# Minibinder changes against a putative Phlebotomus hemolymph juvenile hormone binding protein

The target is a putative hemolymph juvenile hormone binding protein from Phlebotomus.

Target sequence, possibly a single domain: MEKWKIFLFINLLTLSSALSPFKPCKYKDSDCVVNLFNTILSLFGNEDTEFRGLDPLLIENATLTTKYTPTVHFKLLLLNTKLHGLRTLRALKATEIQEDFAGKENEIVLNAPQVTLHGPYKMKGKFHLIPLTSSGMCNITMYNVELTVKYTLDKIILNGETFVKTSNTMVDIKPESMQTQLDNIFNANKEIDDAVHEYINENWRDVFKDMKPSITKTFSKITEDVFNAISTKIPLKFLLKE

Starting binder sequence: SKKEILKEFEDAASKSPPKFEKLLKRLKKILLNHFAKNDDDDVEGDDAVVAILQVALILKALSEADN

This is the structural model for those sequences.
């Protein structure tokens, strides 16, 4: 058997397998929806699937901000930063998807043991007249994180085939614990940066609470983009049926 | 001078809420250790001294905005 024929056969089987394994869920069957989500999540980061690029997920450009006041604000810029661990997500429960689902809100609850945001960052802040800028690598890890995703489904037609489109996505993020490392946070010596990181990590709940509206907004858009990147690869007829 | 810098730090620290107390105590310790290692009384341009004062002033600014 020739080397090229074996290589071609393996690649064709892999692509077909990524598109074939889904059995559609009957409408109103929430347990099937949970299983469908878990089947899709199991393909994240798998080299043999179209979903390999979803773990790690490249975040090209995202901005996280604090509460704004006229004199105190800052933002954290994520520039080509990677989100690791989405493949460890497990769906726990979901709403029943109705036959007339178009325009209706649905919800799914998921959990992951660990998700990590790692890569380049920039921080810009102004505290009254005191500017703060820093840049380097970040490592932000959430442990035992629960995600509650609210989303709206609609139908779209692409090349004569009906697909699902997701809109109005909102993600509520509830970590059990969180660890943050930002290189060069005050452009100071290591001892000062260590002291600041000790505070941030001992008080991570307060820090997370202050940033949660911006985190929610940013990751709701990212989640919606991921949902739609997947749903434009899987026709509706493979997801839902009567 | 070291005395003037310590006074500026203490003034900013006294105006910060209790939740920053542990961090400000640690920063004060770092500042005093840095003073002990440097015999020169003119430390105003030192990167570590500048950074410690900056953090203290930022914490003061955050406490004023957070209420």
């Amino acid at each position: 058997m020739e080397k090229w024929k074996i290589f071609l056969f393996i690649n064709l089987l892999t692509l077909s397998s990524a598109l074939s394994p889904f059995k559609p869920c009957k409408y109103k069957d929430s347990d099937c929806v949970v299983n469908l989500f878990n089947t899709i999540l199991s393909l994240f980061g798998n080299e043999d699937t179209e979903f390999r690029g979803l773990d790690p997920l490249l975040i090209e450009n995202a901005t996280l901000t604090t509460k704004y006041t006229p004199t105190v604000h800052f933002k954290l810029l994520l520039l080509n930063t990677k989100l690791h661990g989405l493949r460890t997500l497990r769906a726990l429960k979901a709403t029943e998807i109705q036959e007339d689902f178009a325009g209706k809100e649905n919800e799914i609850v998921l959990n992951a043991p660990q998700v990590t945001l790692h890569g380049p960052y920039k921080m810009k802040g102004k505290f009254h007249l005191i500017p703060l800028t820093s840049s380097g690598m970040c490592n932000i890890t959430m442990y035992n994180v629960e995600l509650t995703v609210k989303y709206t489904l609609d139908k779209i037609i692409l090349n004569g085939e009906t697909f699902v489109k997701t809109s109005n996505t909102m993600v509520d993020i509830k970590p059990e614990s969180m660890q943050t490392q930002l290189d060069n946070i005050f452009n100071a010596n290591k001892e000062i940066d260590d002291a600041v990181h000790e505070y941030i990590n001992e008080n991570w709940r307060d820090v997370f609470k202050d940033m949660k509206p911006s985190i929610t907004k940013t990751f709701s858009k990212i989640t919606e983009d991921v949902f739609n990147a997947i749903s434009t690869k899987i026709p509706l007829k493979f997801l839902l049926k009567e | 001078s070291k005395k003037e810098i310590l006074k500026e730090f203490e003034d900013a620290a006294s105006k910060s809420p209790p939740k920053f107390e542990k961090l400000l105590k640690r920063l004060k310790k770092i500042l005093l250790n840095h003073f002990a290692k440097n015999d020169d009384d003119d430390v105003e341009g030192d990167d570590a001294v500048v950074a410690i004062l900056q953090v203290a002033l930022i914490l003061k600014a955050l406490s004023e905005a957070d209420n």

All structures, and every verdict on whether binding rises, falls or holds, are computed rather than measured.

## Helix 3 opposite the target's I192 and I130

Trial 1 makes A48L in the binder, a change predicted to hurt binding. A48, in helix 3, only grazes the target's N189 and I192, and with leucine there the complex cannot be modelled reliably. Leucine may be too long for the space beside these residues. The starting design is kept.

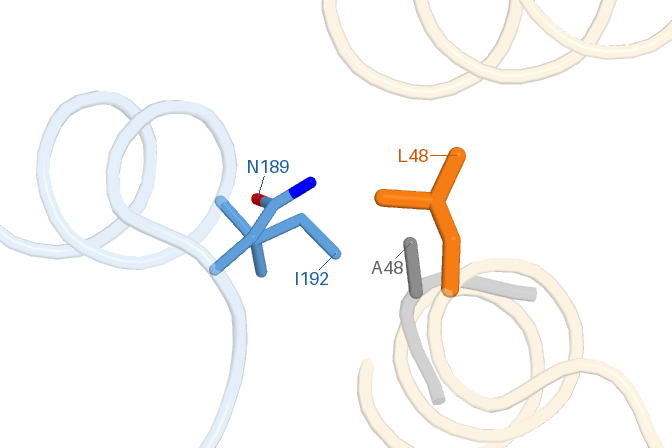
A48L beside the target's N189 and I192, with the old side chain in gray, the new one in orange and target residues in blue. Each close-up shows one of several predicted models, with close polar atoms joined by dashes; some don't hold up in repeat predictions, and the text doesn't count them.

In trial 2, the binder with I52F+L57F is predicted to underperform the starting design. Both positions lie in helix 3, where I52 rests against the target's I192 and L57 against its I130. The aromatic replacements stay hydrophobic but are bulkier and flatter. The variant has no dependable placement on the target, so the trial does not show which ring is at fault. The pair is dropped.

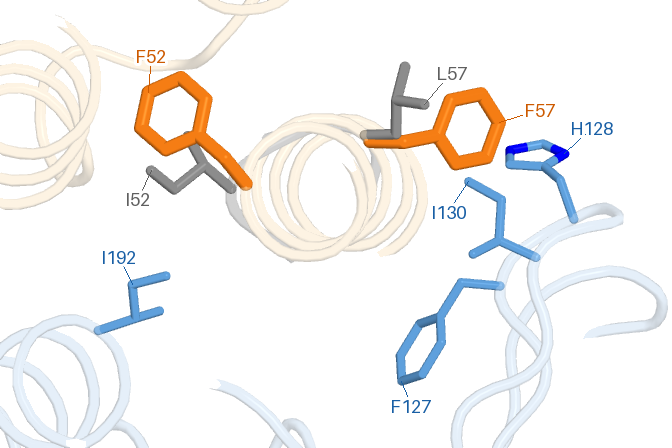
I52F+L57F, laid onto the earlier design's pose, with the target's F127, H128, I130 and I192.

Trial 3 tests A48V+L57F, and predicted affinity rises far above that of the starting design. V48 brushes the target's N189 and I192 as lightly as alanine does, and F57 takes over the contact with its I130. Farther along helix 3, the binder's L62 and A65 both reach the target's Y68. A broader hydrophobic face over I130 or a slightly different seating of the helix could explain the gain, but neither change can be credited alone. Since L57F is tolerated here, I52F becomes the likelier problem in trial 2. Both changes are carried forward.

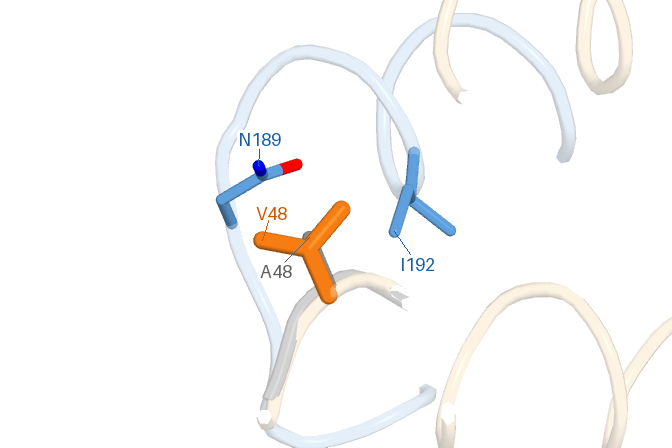
A48V with the target's N189 and I192.

## Helix 2 and the neighbouring helix 3 positions

In trial 4, K19M+L23M is predicted to hurt binding badly. In helix 2, the binder's K19 lies just within reach of the target's Y199, while L23 sits against its A195 and Y199. The variant yields no trustworthy model of the complex. The pair removes a positive charge and replaces a branched side chain with a more flexible one, and either could unsettle this patch. Neither change is kept.

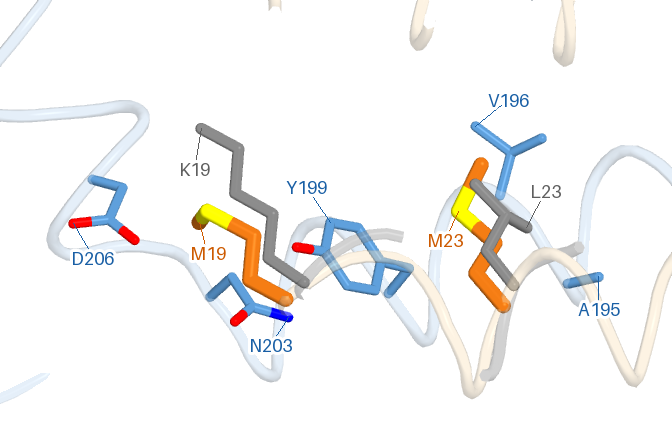
K19M+L23M with the target's A195, V196, Y199, N203 and D206.

In trial 5, the binder with F20Y+I52K falls far short of the best design so far in predicted binding. The binder's F20, in helix 2, lies against the target's Y199, and I52 covers its I192. How the variant would sit is uncertain. Both changes bring polar groups into hydrophobic contacts, and burying the lysine charge against an isoleucine is plausibly the costlier one. The pair is rejected.

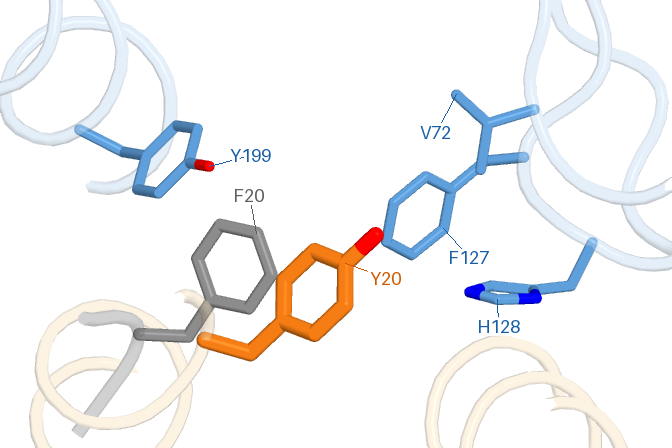
F20Y with the target's V72, F127, H128 and Y199.

Trial 6 tests Q54K, and predicted affinity sinks far below that of the best design so far. The binder's Q54, in helix 3, forms a hydrogen bond with the backbone of the target's P131. With lysine, no reliable bound arrangement emerges. Lysine can also donate hydrogen bonds, but it is longer and charged, and probably cannot reproduce the fit of a neutral amide on this largely hydrophobic strand. Q54 stays.

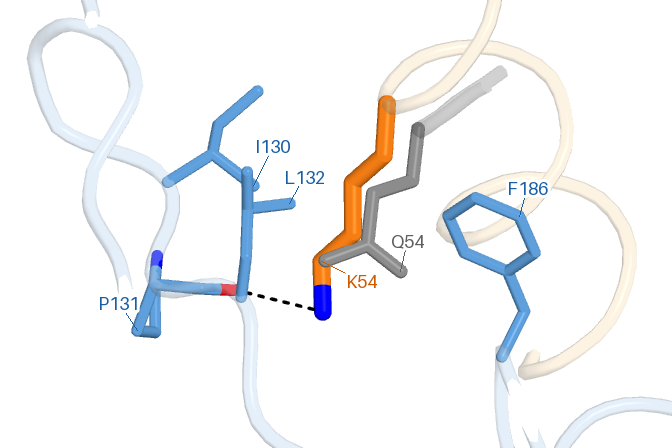
Q54K with the target's I130, P131, L132 and F186.

In trial 7, I30M is predicted to weaken binding sharply. The binder's I30, in helix 2, contacts the target's E191 and I192, and methionine contacts the same residues. The contacts therefore do not explain the loss, although a rigid, branched side chain may fill the site better than a flexible one. I30 is retained.

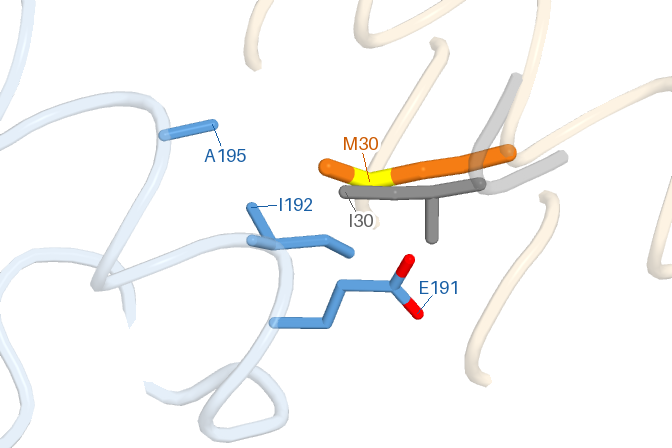
I30M with the target's E191, I192 and A195.

In trial 8, the binder with R26S is expected to underperform the best design so far by a wide margin. R26, in helix 2, lays its long side chain against the target's A195 and forms a salt bridge with its E198. Serine loses the bridge and hardly reaches A195. The binder's K22 settles more closely against the target's E202, without making up the difference. This single change suggests that the position needs length, positive charge or both, and R26 stays.

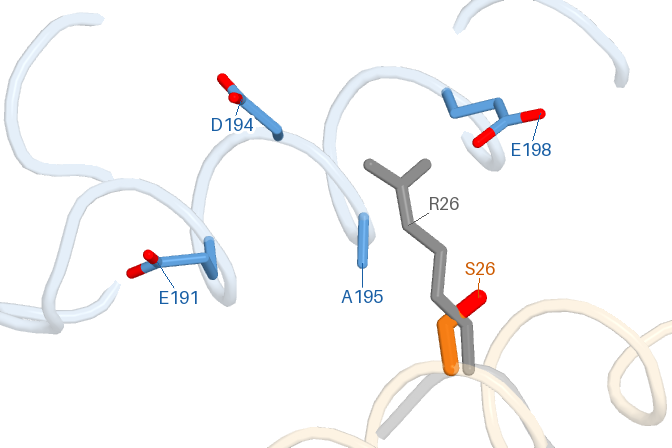
R26S with the target's E191, D194, A195 and E198.

## The target's F186–N189 loop and its surroundings

Trial 9 tests A51E, and predicted affinity climbs above that of the best design so far. A51, in helix 3, contacts only the target's A188. Glutamate keeps that contact, extends to the target's F186 and forms hydrogen bonds with the backbone of its N187 and A188. A loop can expose backbone NH groups that suit a carboxylate, which probably explains the gain.

The rest of helix 3 adjusts as well. The binder's V48 now lies firmly against the target's A188 and N189, and V55 reaches the target's V196. Meanwhile, the binder's I58 loses the target's F186, and L62 and A65 lose its Y68. A51E is carried forward.

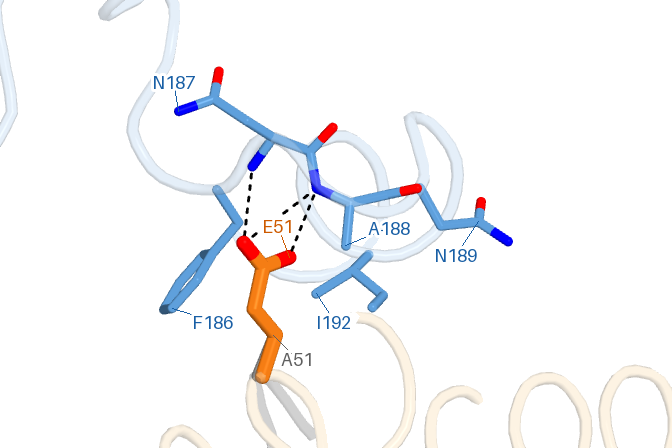
A51E with the target's F186, N187, A188, N189 and I192.

In trial 10, V48S+A61I is predicted to do great harm to binding. The binder's V48 rests on the target's A188 and N189, and A61, farther along helix 3, fits against its F127 and H128. The variant's position on the target is unresolved. Serine gives up hydrophobic surface, while isoleucine may crowd a spot that suits a methyl group, and the two effects cannot be separated. Both changes are discarded.

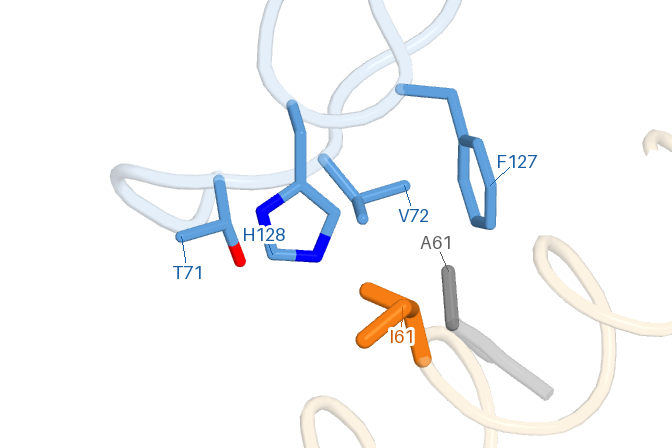
A61I with the target's T71, V72, F127 and H128.

In trial 11, the binder with E51D+E64R is predicted to bind far more weakly than the best design so far. E51 holds the backbone of the target's loop, and the binder's E64, near the end of helix 3, forms a hydrogen bond with the target's H128. No credible complex is obtained. Aspartate keeps the charge but may be too short to reach the loop, though the charge reversal at position 64 could also contribute. The pair is not kept.

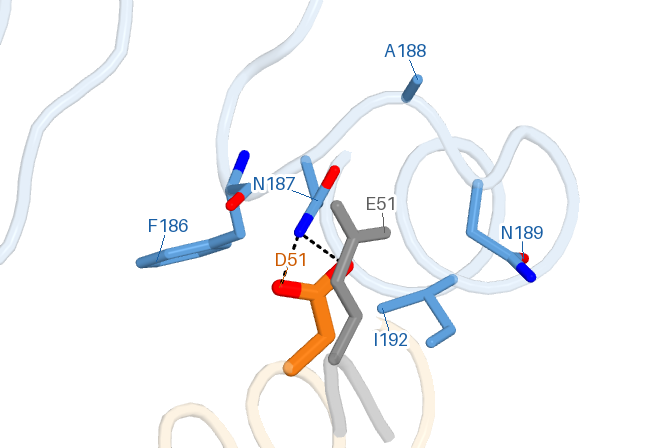
E51D with the target's F186, N187, A188, N189 and I192.

Trial 12 tests R26N+I30W, and expected affinity drops far below that of the best design so far. The binder's R26 contacts the target's A195 and is bridged to its E198, while I30 sits on the target's E191 and I192. The variant cannot be placed with confidence. Asparagine cannot form a salt bridge, and tryptophan is much larger than isoleucine. Both positions are already sensitive to single changes, so either may be responsible. Neither change is adopted.

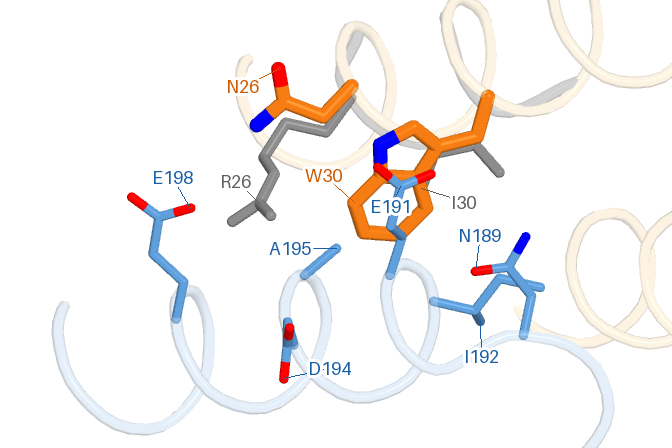
R26N+I30W, laid onto the earlier design's pose, with the target's N189, E191, I192, D194, A195 and E198.

In trial 13, R26A+F57V is predicted to hurt binding severely. At binder position 26, alanine loses the salt bridge to the target's E198 and only skims its A195, much as serine does. V57 still contacts the target's I130, with a smaller side chain than phenylalanine. Losing the arginine could account for the result by itself, so the cost of F57V is unknown. R26 and F57 remain.

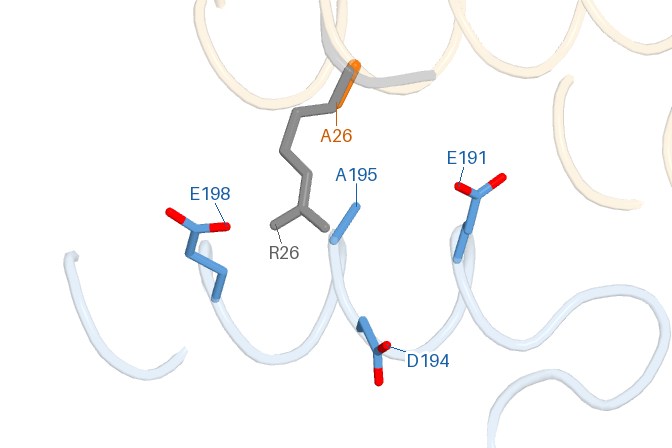
R26A with the target's E191, D194, A195 and E198.

## The edge and centre of the helix 3 interface

In trial 14, the binder with P17L+D47P is predicted to outbind the best design so far. Position 17 lies in a binder loop and has no persistent target contact as either proline or leucine. Position 47, early in helix 3, only grazes the target's A188 before and after. Elsewhere, the binder's L62 regains the target's Y68, and E64 loses its hydrogen bond to the target's H128 while still touching that residue.

These contacts do not clearly explain the gain. Proline is often well suited to the first turn of a helix, so an effect on the binder's own shape is possible, but neither change is tested alone. Both are carried forward.

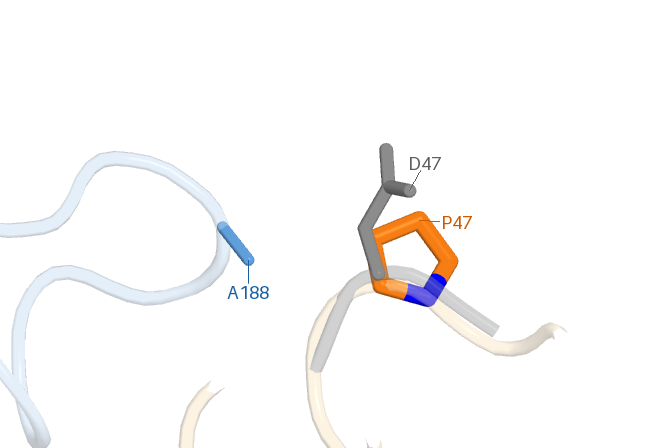
D47P with the target's A188.

Trial 15 tests I58V, and predicted affinity slips below that of the best design so far. The binder's I58, in the middle of helix 3, contacts the target's F127, I130 and L132. Valine keeps F127 and picks up F186, but loses I130 and L132.

The binder's V48 also comes away from the target's A188 and N189, E51 trades its backbone hydrogen bond to the target's N187 for one to N189, and E64 recovers its bond to the target's H128. The extra carbon of isoleucine appears to help fill the hydrophobic patch and seat the helix. I58 stays.

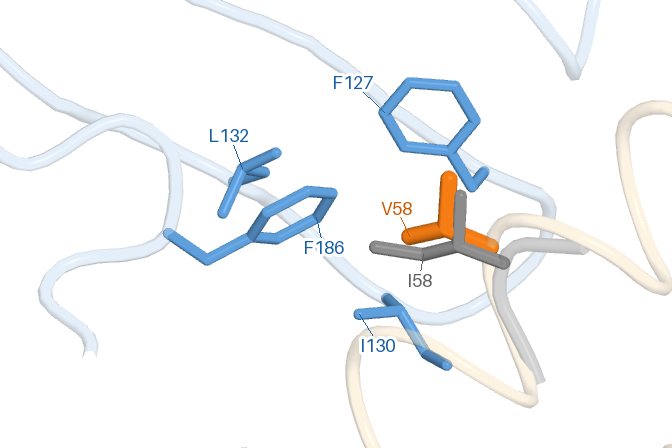
I58V with the target's F127, I130, L132 and F186.

In trial 16, P47I+I52F is predicted to hurt binding. I47 makes fuller contact with the target's A188 than proline does, and F52 stays on its I192. Around them, the binder's L27 replaces I30 against I192, and V55 loses the target's V196. The binder's E51 gains a hydrogen bond to the backbone of the target's N189, and E64 gains one to its H128.

The added contacts bring no net benefit. As in trial 2, the ring at position 52 may disturb the fit around I192, although losing the proline could matter too. The pair is dropped.

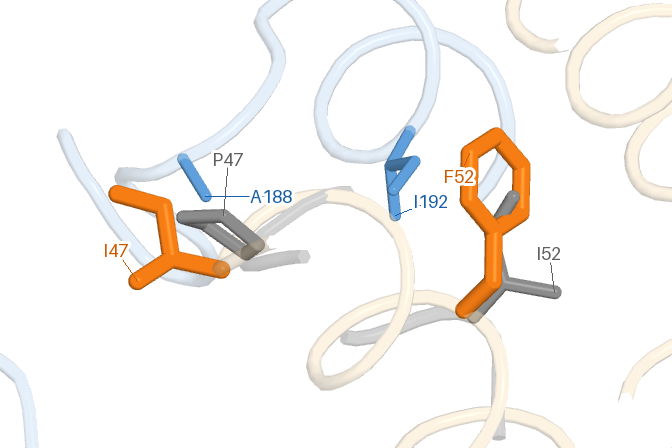
P47I+I52F with the target's A188 and I192.

In trial 17, the binder with E51S+E64R trails the best design so far in predicted binding. S51 still touches the target's A188 but loses F186 and the hydrogen bonds to the loop backbone. R64 rests against the target's H128, as glutamate does. The binder's V48 also loses its hold on the target's A188 and N189, and Q54 its hydrogen bond to the target's P131. The contacts point to the shortened side chain at position 51, though the pairing leaves this an inference. Neither change is kept.

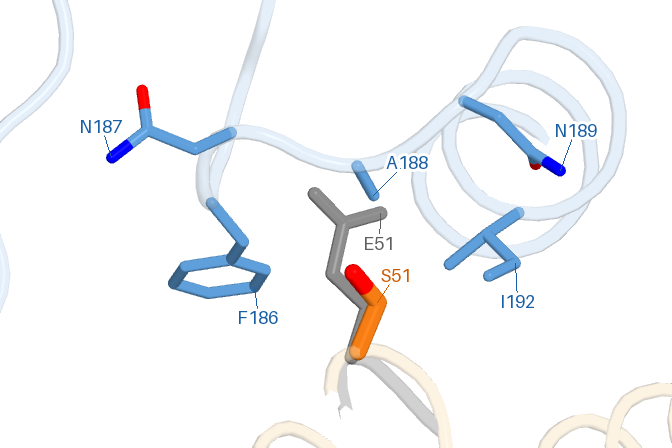
E51S with the target's F186, N187, A188, N189 and I192.

Trial 18 tests R26M+E51L, and predicted affinity falls far below that of the best design so far. The binder's R26 pairs with the target's E198, and E51 bonds to the backbone of its N187 and A188. The variant has no reliable bound model. Methionine and leucine keep much of the bulk but cannot make those polar interactions, which suggests that size alone is not enough at one or both sites. The pair is rejected.

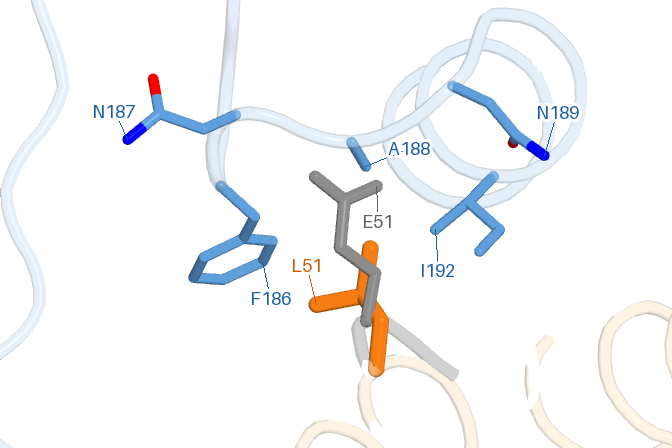
E51L with the target's F186, N187, A188, N189 and I192.

## The resulting complex

The best design overall comes from trial 14 and carries P17L+D47P+A48V+A51E+L57F. It is predicted to bind far better than the starting design, and its interface is modelled with confidence.

Final binder sequence: SKKEILKEFEDAASKSLPKFEKLLKRLKKILLNHFAKNDDDDVEGDPVVVEILQVAFILKALSEADN

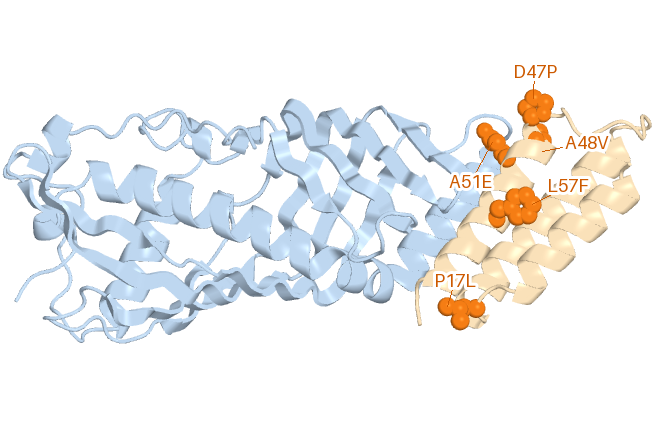
The whole final complex, with the target in pale blue, the binder in pale orange and the side chains that differ from the start as orange spheres.

## What this target wants from a binder

Against the target's helix from E191 to E202, the predictions favor hydrophobic side chains flanked by positive charges. The binder's F20 and L23 cover the target's Y199, I30 and I52 cover its I192, and V55 meets its F186 and V196. The binder's R26 bridges to the target's E198, and K22 to its E198 and E202. Every variant lacking R26 fares much worse, as does I30M alone. Phenylalanine and lysine at position 52 appear only in losing pairs.

At the target's F186–N189 loop, the predictions favor glutamate at binder position 51, long enough to bond to the backbone, and a compact hydrophobic residue such as valine at position 48. Leucine at 48 is disfavored, and pairs with aspartate, serine or leucine at 51 all lose ground. P47 and L17 are favored together, for reasons the contacts leave open.

Along the target's F127–L132 stretch, the predictions favor a neutral amide at binder position 54 over lysine, and isoleucine at 58 over valine. The binder's F57 covers the target's I130, A61 lies against its F127 and H128, and L62 and A65 extend the interface to its Y68 and V72. The hydrogen bond from the binder's E64 to the target's H128 appears dispensable. Overall, the predictions favor keeping the salt bridges and backbone hydrogen bonds, and avoiding polar groups or ill-fitting shapes in the hydrophobic contacts.